A nanobody against a calcium-binding protein from Microcystis

The target was a Microcystis calcium-binding protein, or possibly one domain of it: MGGTGNDTLLGGTGNDILTGGAGADHFAYDNTNQGVDTITDFSTAQVDLIQVSASGTGFAGSGLVAGLLPGTAFFSSATAGPGSGDANTRFIYNTTSGNLWFDRDGTGATASVQLATLTNLPAAFDHSYILIV

The starting binder was a nanobody of 118 residues: QVQLVETGGGLVQPGGSLKLSCAASGSTSSILAMGWYRQAPGKQRELVATMNTKGSTYSEDSVKGRFTISRDNAKNTVYLQMNSLKPEDTAVYYCNAKALTYSFEEYWGQGTQVTVSS

The two are predicted to dock like this:
């Protein structure tokens, strides 16, 4: 749980409810095995970020490169779900549900893993708010 | 690097208005959002309002309806229109820019004083 200021939030294992509060907050994922977090106040206006560790279990070897996620690795739509996008897709966002998945191989055989639900449905959410570390 | 220059502060009576301006220069293509923070004497710096490059805004509850953030798309400039000013709005107002390249970066202006006093 964050307060004011810029926070880094780790949900840990299990399905957590995360509130970043005011400031530019980083919702951090060290691996794909941390359950599905509910993020209640993700704000693109405040430059909140989804932060993903490229070397973490589940993320490693997927072609993630440190820095801002390229637009080619991100797919979103009102009907998006597991398997959406193409072979270059690594993150999938459903603009209606707020669900966010990671897919290590795009349209390959490996199933996508849900990381979070952004329940406030931030209107401007896209690859610009995903930081690979 | 990003440089931020604030203008528009000053002394105003309660109920009055001011418009703050912040122009960004330097490596501005990496900026995702610009906004305003304020710090009153003896208080922590607090977010007032911010706007991302796609036009989404956030404002603190204490200023909603009175302060409006806007931007000039062509000039990398954000404005804060402050109406119905109260003595509790007295503070140094700082422009802030948030940018993302390899890492998250935050830039601050030097601040402009706003004083609301009879």
């Amino acid at each position: 749980m964050g307060g004011t200021g810029n926070d880094t939030l780790l949900g840990g294992t299990g399905n957590d409810i995360l509130t970043g509060g005011a400031g530019a907050d980083h919702f951090a994922y060290d691996n794909t095995n941390q359950g599905v977090d509910t993020i209640t106040d993700f704000s693109t206006a405040q430059v909140d970020l989804i932060q993903v560790s490229a070397s973490g279990t589940g993320f490693a070897g997927s072609g993630l490169v440190a820095g801002l996620l390229p637009g080619t690795a991100f797919f979103s739509s009102a009907t998006a779900g597991p398997g959406s996008g193409d072979a270059n897709t690594r993150f999938i966002y459903n603009t209606t549900s707020g669900n966010l998945w990671f897919d290590r191989d795009g349209t390959g055989a490996t199933a996508s893993v849900q990381l979070a639900t952004l329940t406030n449905l931030p209107a401007a959410f896209d690859h610009s708010y995903i930081l690979i570390v | 690097q990003v440089q931020l220059v604030e203008t528009g502060g000053g002394l105003v009576q309660p109920g009055g208005s001011l418009k703050l301006s912040c122009a960004a220069s330097g490596s501005t293509s990496s900026i995702l959002a610009m906004g305003w923070y304020r710090q009153a004497p003896g208080k922590q710096r607090e977010l007032v309002a911010t706007m991302n490059t796609k036009g989404s805004t956030y404002s603190e509850d204490s200023v909603k309806g009175r302060f409006t953030i806007s931007r000039d798309n062509a000039k990398n400039t954000v404005y804060l229109q402050m109406n119905s000013l109260k003595p509790e709005d007295t503070a140094v107002y700082y422009c802030n820019a948030k940018a993302l390249t390899y890492s998250f970066e935050e830039y601050w202006g030097q601040g402009t004083q706003v004083t609301v006093s009879s």

The site lay mostly on target loops, around S43 to V47 and L68, with L49 contributed by a strand. Residues are numbered sequentially along each chain, not by an antibody scheme. In the binder's second recognition loop, CDR2, T50 and N52 hydrogen-bonded to target A45 and T44 respectively, K54 formed a salt bridge with target D126, and Y58 lay against target Q46. L32 of CDR1 joined K98 and F104 of CDR3 around target V47, while binder L100 met target L49, L68 and L131.

All structures and binding outcomes here came from computational prediction, and none was measured. Each mutant was made from the best design so far, the incumbent, and compared with it.

The first mutant combined L to I at position 32 with A to R at position 33, and was expected to be a much weaker binder. No reliable pose was found for it. Binder A33 had only grazed target A45 and V47, so a long, charged arginine may have lacked room, although the isoleucine could also have contributed.

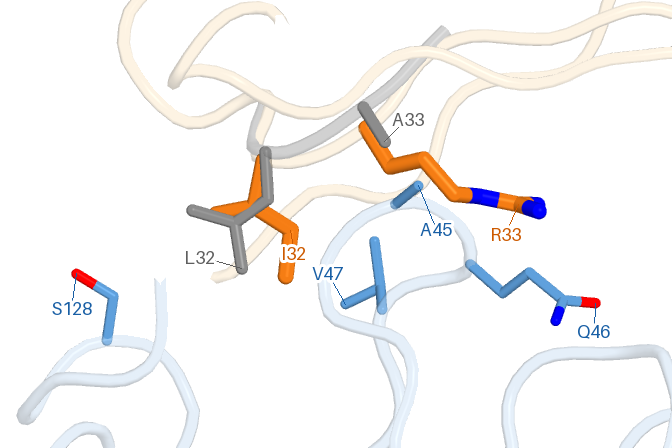
A to R at 33 and L to I at 32 are overlaid on the earlier pose near target A45 and V47, with old side chains gray, new ones orange and target residues blue. Only one of the repeated predictions is pictured each time, with dashes for its possible hydrogen bonds; a bond that most other predictions lack is treated as absent in the text.

N to D at position 52, with T to K at position 101, gave a predicted gain, and this mutant became the incumbent. The aspartate kept a hydrogen bond to target T44 and exchanged one to the T44 backbone for one to the A45 backbone. Binder residue 101 bonded to target L68 through its main chain both before and after. The altered bonding suggested aspartate as the source of the gain, but neither change was tested alone.

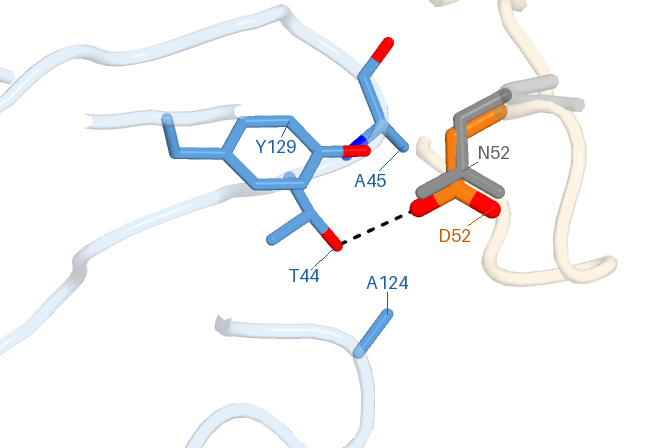
N to D at 52 is shown with target T44 and A45.

L to N at position 32 brought a predicted loss. The leucine had rested against target V47 and S128, which the asparagine scarcely reached, and hydrogen bonds to target N6, L68 and A124 disappeared elsewhere. A small polar amide was probably a poor cover for the valine's methyl groups.

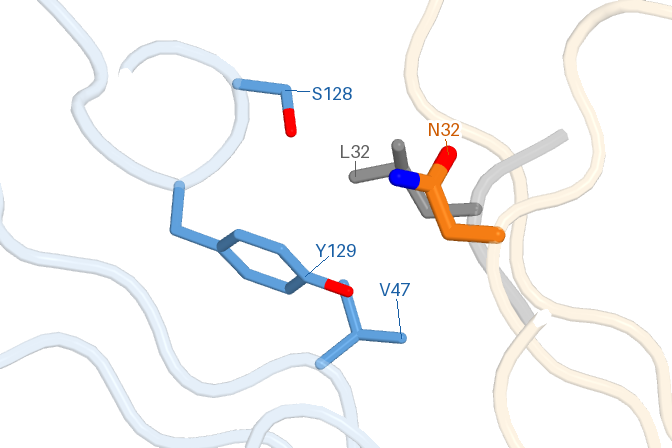
L to N at 32 is shown with target V47, S128 and Y129.

A mutant carrying A to I at position 33, Y to W at position 102 and F to G at position 104 was expected to be a far weaker binder, and could not be placed with confidence. Glycine removed the ring that had covered target A24, V47 and L49, while the other changes enlarged residues that had made only glancing contact. Lost packing and crowding were both plausible causes.

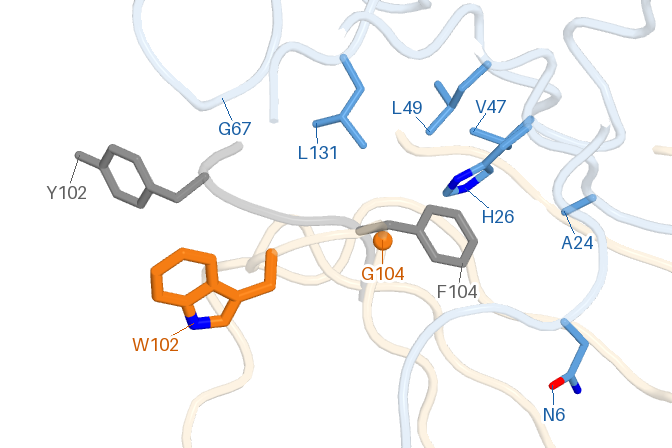
F to G at 104 and Y to W at 102 appear with target A24, V47, L49 and G67.

Changing D to I at position 52 and K to W at position 54 produced a large predicted loss, with no dependable pose. Isoleucine could not reproduce the aspartate's hydrogen bonds to target T44 and A45, nor tryptophan the lysine's salt bridge to target D126. This polar part of CDR2 seemed ill suited to two hydrophobic replacements at once.

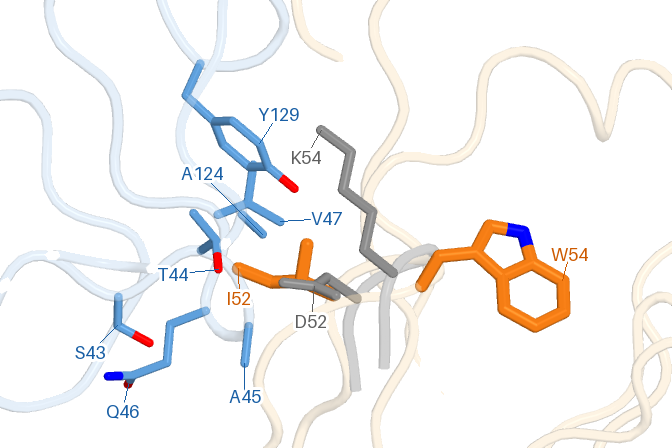
D to I at 52 and K to W at 54 are overlaid on the earlier pose near target T44, A45 and A124.

K to A at position 101, with F to I at position 104, left predicted binding about the same, and the incumbent stayed. Isoleucine still covered target V47 and L49 and reached L68 in place of A24, so an aromatic ring appeared dispensable. The new packing may have offset the loss of hydrogen bonds to target L68 and A124 and of the salt bridge to D126.

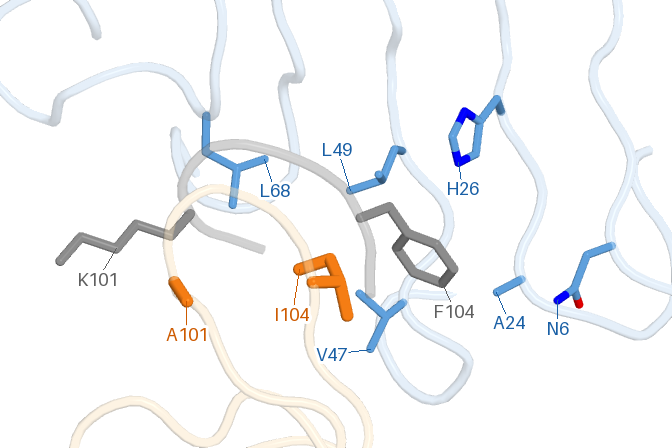
F to I at 104 and K to A at 101 appear with target V47, L49 and L68.

K to S at position 101 made no appreciable difference to predicted binding and was not kept. The main-chain bond to target L68 survived, although binder K54 lost its hydrogen bond to target A124. A bond between backbones needs no particular side chain, which may explain the tolerance.

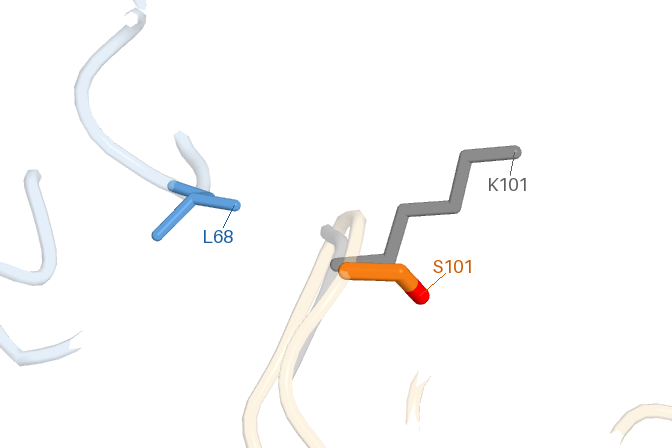
K to S at 101 is shown with target L68.

Together, D to N at position 52, K to R at position 98 and Y to G at position 102 caused a large predicted loss. The incumbent had held target T44 and A45 through D52, and target A24 and V47 through K98. The mutant had no trustworthy pose to compare, but asparagine had been accommodated in the starting design, so that reversion seemed unlikely to be the whole cause.

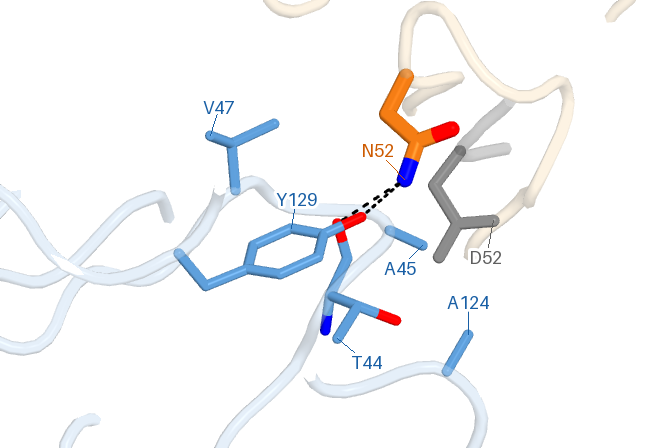
D to N at 52 is shown with target T44 and A45.

With L to V at position 100, the nanobody was expected to be a stronger binder, and it became the incumbent. Valine kept the packing against target L49 and L68 and gave up that against L131. The contacts alone did not explain the gain, though a shorter side chain may have let CDR3 settle more easily.

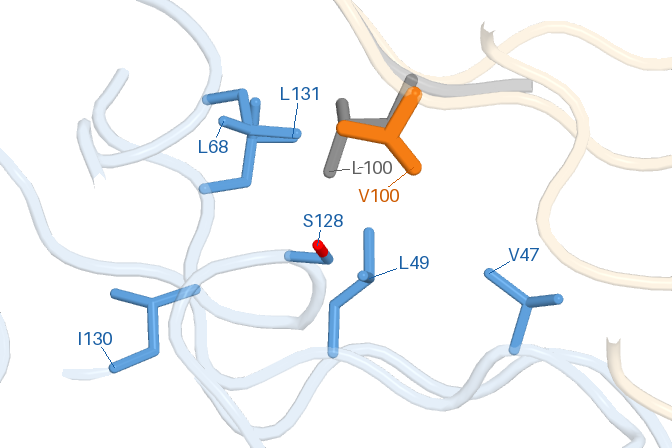
L to V at 100 is shown with target L49, L68 and L131.

V to Y at position 100 resulted in a predicted loss. The tyrosine lay against target G67, L68 and L131 but left L49. Binder K101 lost its backbone bond to target L68, and binder L32 its packing against target S128 and Y129, as though the large ring had propped the surfaces apart.

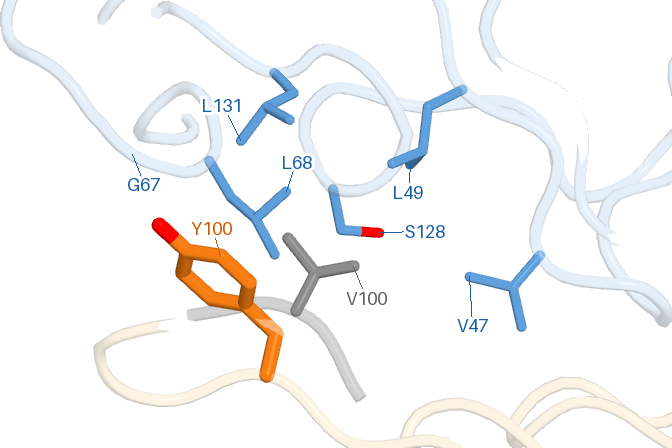
V to Y at 100 is shown with target L49, G67, L68 and L131.

The next mutant joined L to K at position 32, Y to S at position 102 and E to D at position 106, and was expected to be a weaker binder. The lysine kept the leucine's packing partners and added hydrogen bonds to target S128, while the aspartate bonded to target N6. However, binder V100 and F104 both came away from target L49, and the backbone bond to target L68 was lost. The new polar contacts apparently did not repay the loosening of CDR3.

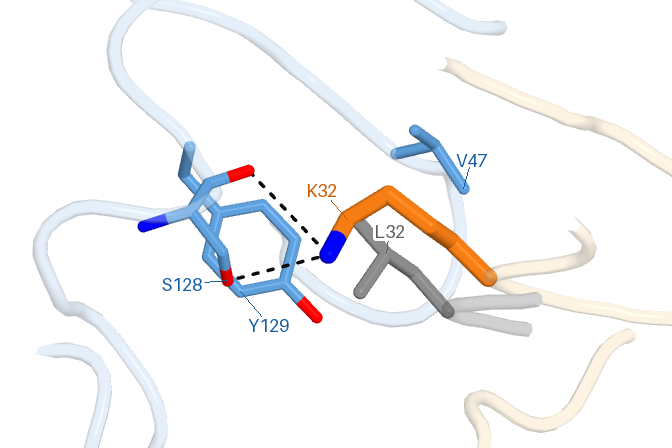
L to K at 32 is shown with target V47, S128 and Y129.

A to D at position 33, Y to K at position 58 and Y to P at position 102 gave a large predicted loss and no credible pose. The ring of binder Y58 had lain against target A22 and Q46. Its removal, a charge close to target V47, or proline's restriction of the CDR3 backbone could each have been responsible.

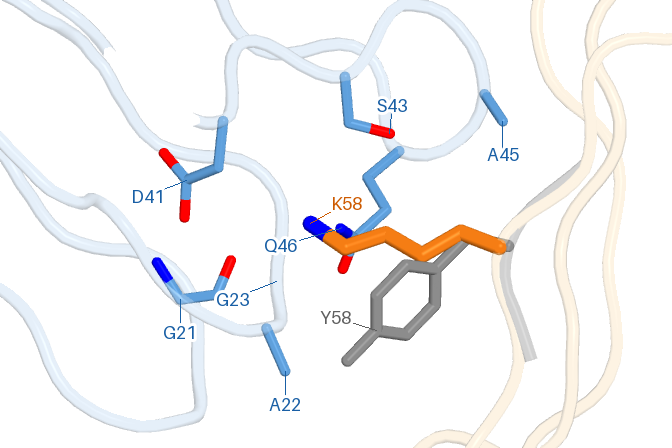
Y to K at 58 is overlaid on the earlier pose near target A22 and Q46.

After A to G at position 33, K to N at position 54 and Y to I at position 102, a weaker binder was expected. The asparagine lost the salt bridge to target D126 and only brushed A124, while the glycine and isoleucine made little contact. Binder L32 also traded target S128 and Y129 for L68, so the cost could not be assigned to one position.

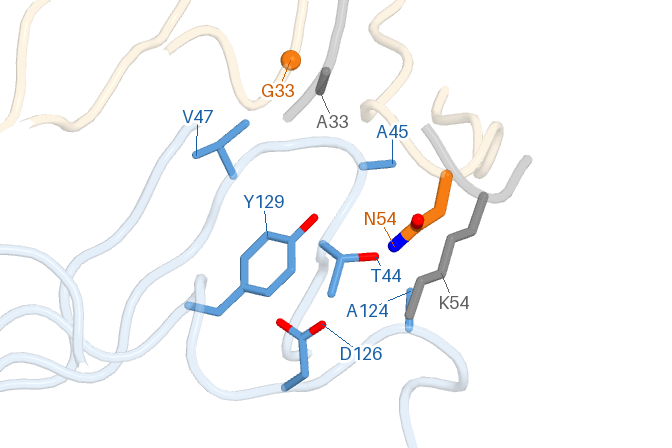
K to N at 54 and A to G at 33 appear with target V47, A124 and D126.

K to I at position 98, paired with F to E at position 104, led to a predicted loss. The isoleucine held target V47 but not A24, and the glutamate only skimmed the surface the phenylalanine had covered. Packing by binder T50 and V100 also diminished. A carboxylate, costly to strip of water, was probably a poor partner for target V47 and L49.

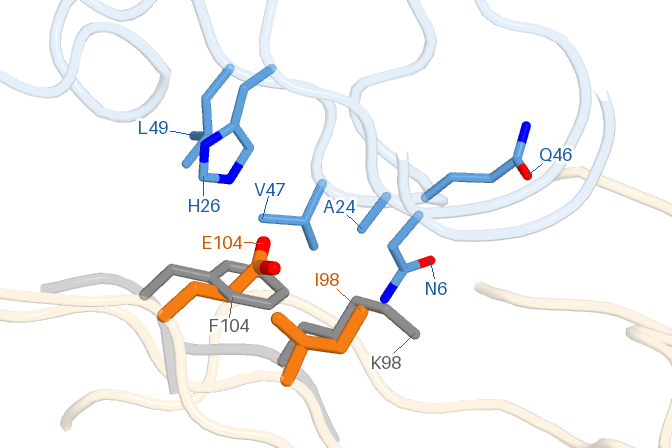
F to E at 104 and K to I at 98 appear with target A24, V47 and L49.

The mutant with T to E at position 50 and S to G at position 103 was expected to be a much weaker binder. Glutamate still touched target A45, but lacked the threonine's hydrogen bond to that backbone and its packing against target Q46. Binder residue 103 hardly met the target in either form. The short hydroxyl side chain was thus the likelier loss, although glycine may also have loosened CDR3.

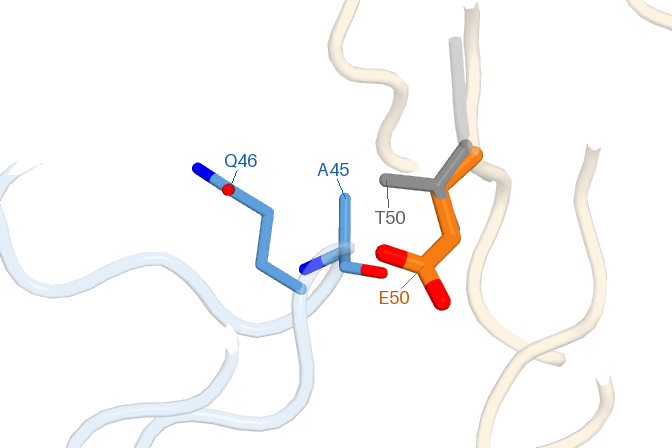
T to E at 50 is shown with target A45 and Q46.

For K to W at position 54 with Y to Q at position 58, the result was a predicted loss. Tryptophan stayed against target A124 without the salt bridge to D126. Glutamine hydrogen-bonded to target S43 and Q46 but no longer covered A22. Such bonds compete with water, and may have been worth less than the contacts they replaced.

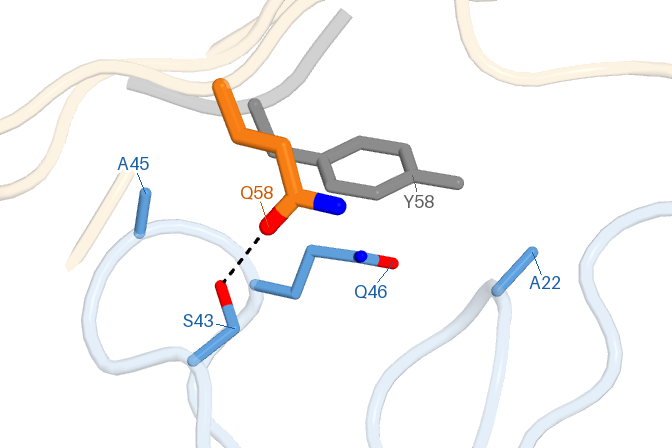
Y to Q at 58 is shown with target A22, S43 and Q46.

V to A at position 100, Y to R at position 102 and F to I at position 104 produced a large predicted gain and a new incumbent. The pose shifted. The alanine only brushed the target, the isoleucine spanned target V47, L49 and L68, and the backbone bond to L68 passed from binder K101 to R102. Binder K54 also reached target A123. Since I104 had appeared earlier in a mutant with no net benefit, the changes may have cooperated, with the small alanine allowing the loop to reseat.

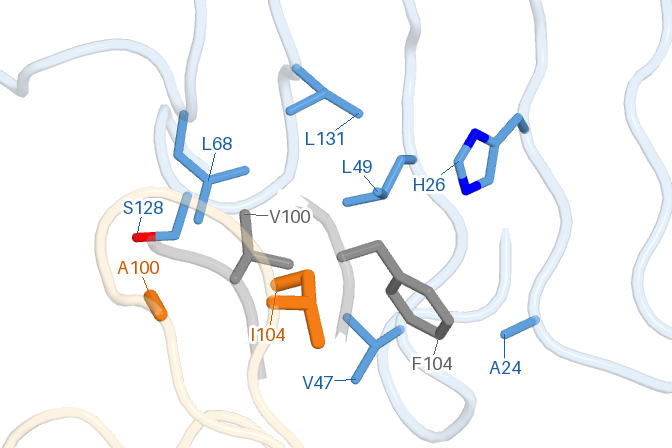
F to I at 104 and V to A at 100 appear with target V47, L49 and L68.

With D to N at position 52, T to R at position 53 and S to A at position 103, the mutant was expected to be a far weaker binder. The arginine formed a salt bridge with target D126, and the alanine remained peripheral. The asparagine kept a hydrogen bond to target T44 but no longer packed against T44 and A45, and binder K54 left target A123. A less snug CDR2 may have outweighed the new charge pair.

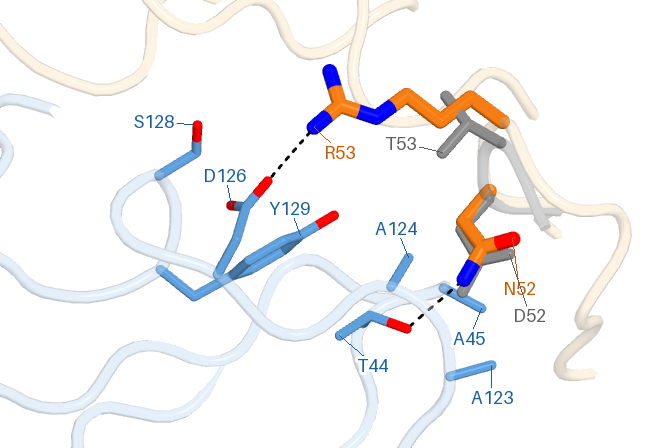
D to N at 52 and T to R at 53 appear with target T44, A45 and D126.

The best design overall carried D52, A100, K101, R102 and I104. Its interface was modelled with confidence, and it was expected to be a much stronger binder than the starting nanobody.

Its sequence was: QVQLVETGGGLVQPGGSLKLSCAASGSTSSILAMGWYRQAPGKQRELVATMDTKGSTYSEDSVKGRFTISRDNAKNTVYLQMNSLKPEDTAVYYCNAKAAKRSIEEYWGQGTQVTVSS

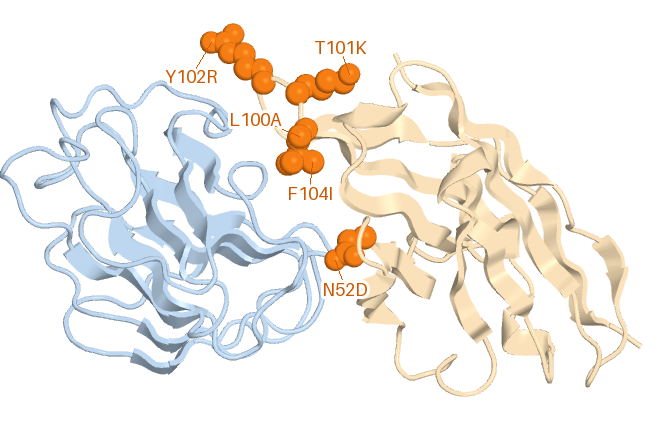
The whole final complex is shown with the target pale blue, the binder pale orange and the side chains that differ from the start as orange spheres.

The predictions favored a binder that met target T44 to Q46 with short polar side chains, threonine at position 50 and aspartate at 52, supported by binder Y58 and framework L47 against target Q46. They favored nonpolar cover for target V47, L49 and L68, supplied between them by leucine at 32 and isoleucine at 104, alongside a small residue at 100 and a CDR3 backbone able to hydrogen-bond to target L68. Lysines at 54 and 98 lay against target A123 and A124 and against V47 respectively, while binder position 101 tolerated several side chains.

The clearest things to avoid, from single changes, were asparagine at 32 and tyrosine at 100. Combined changes also argued, less directly, against enlarging A33, replacing D52, K54 or Y58, and putting glutamate at 50 or 104 of the binder. Added hydrogen bonds and salt bridges repeatedly failed to improve predicted binding when existing packing was lost along the way.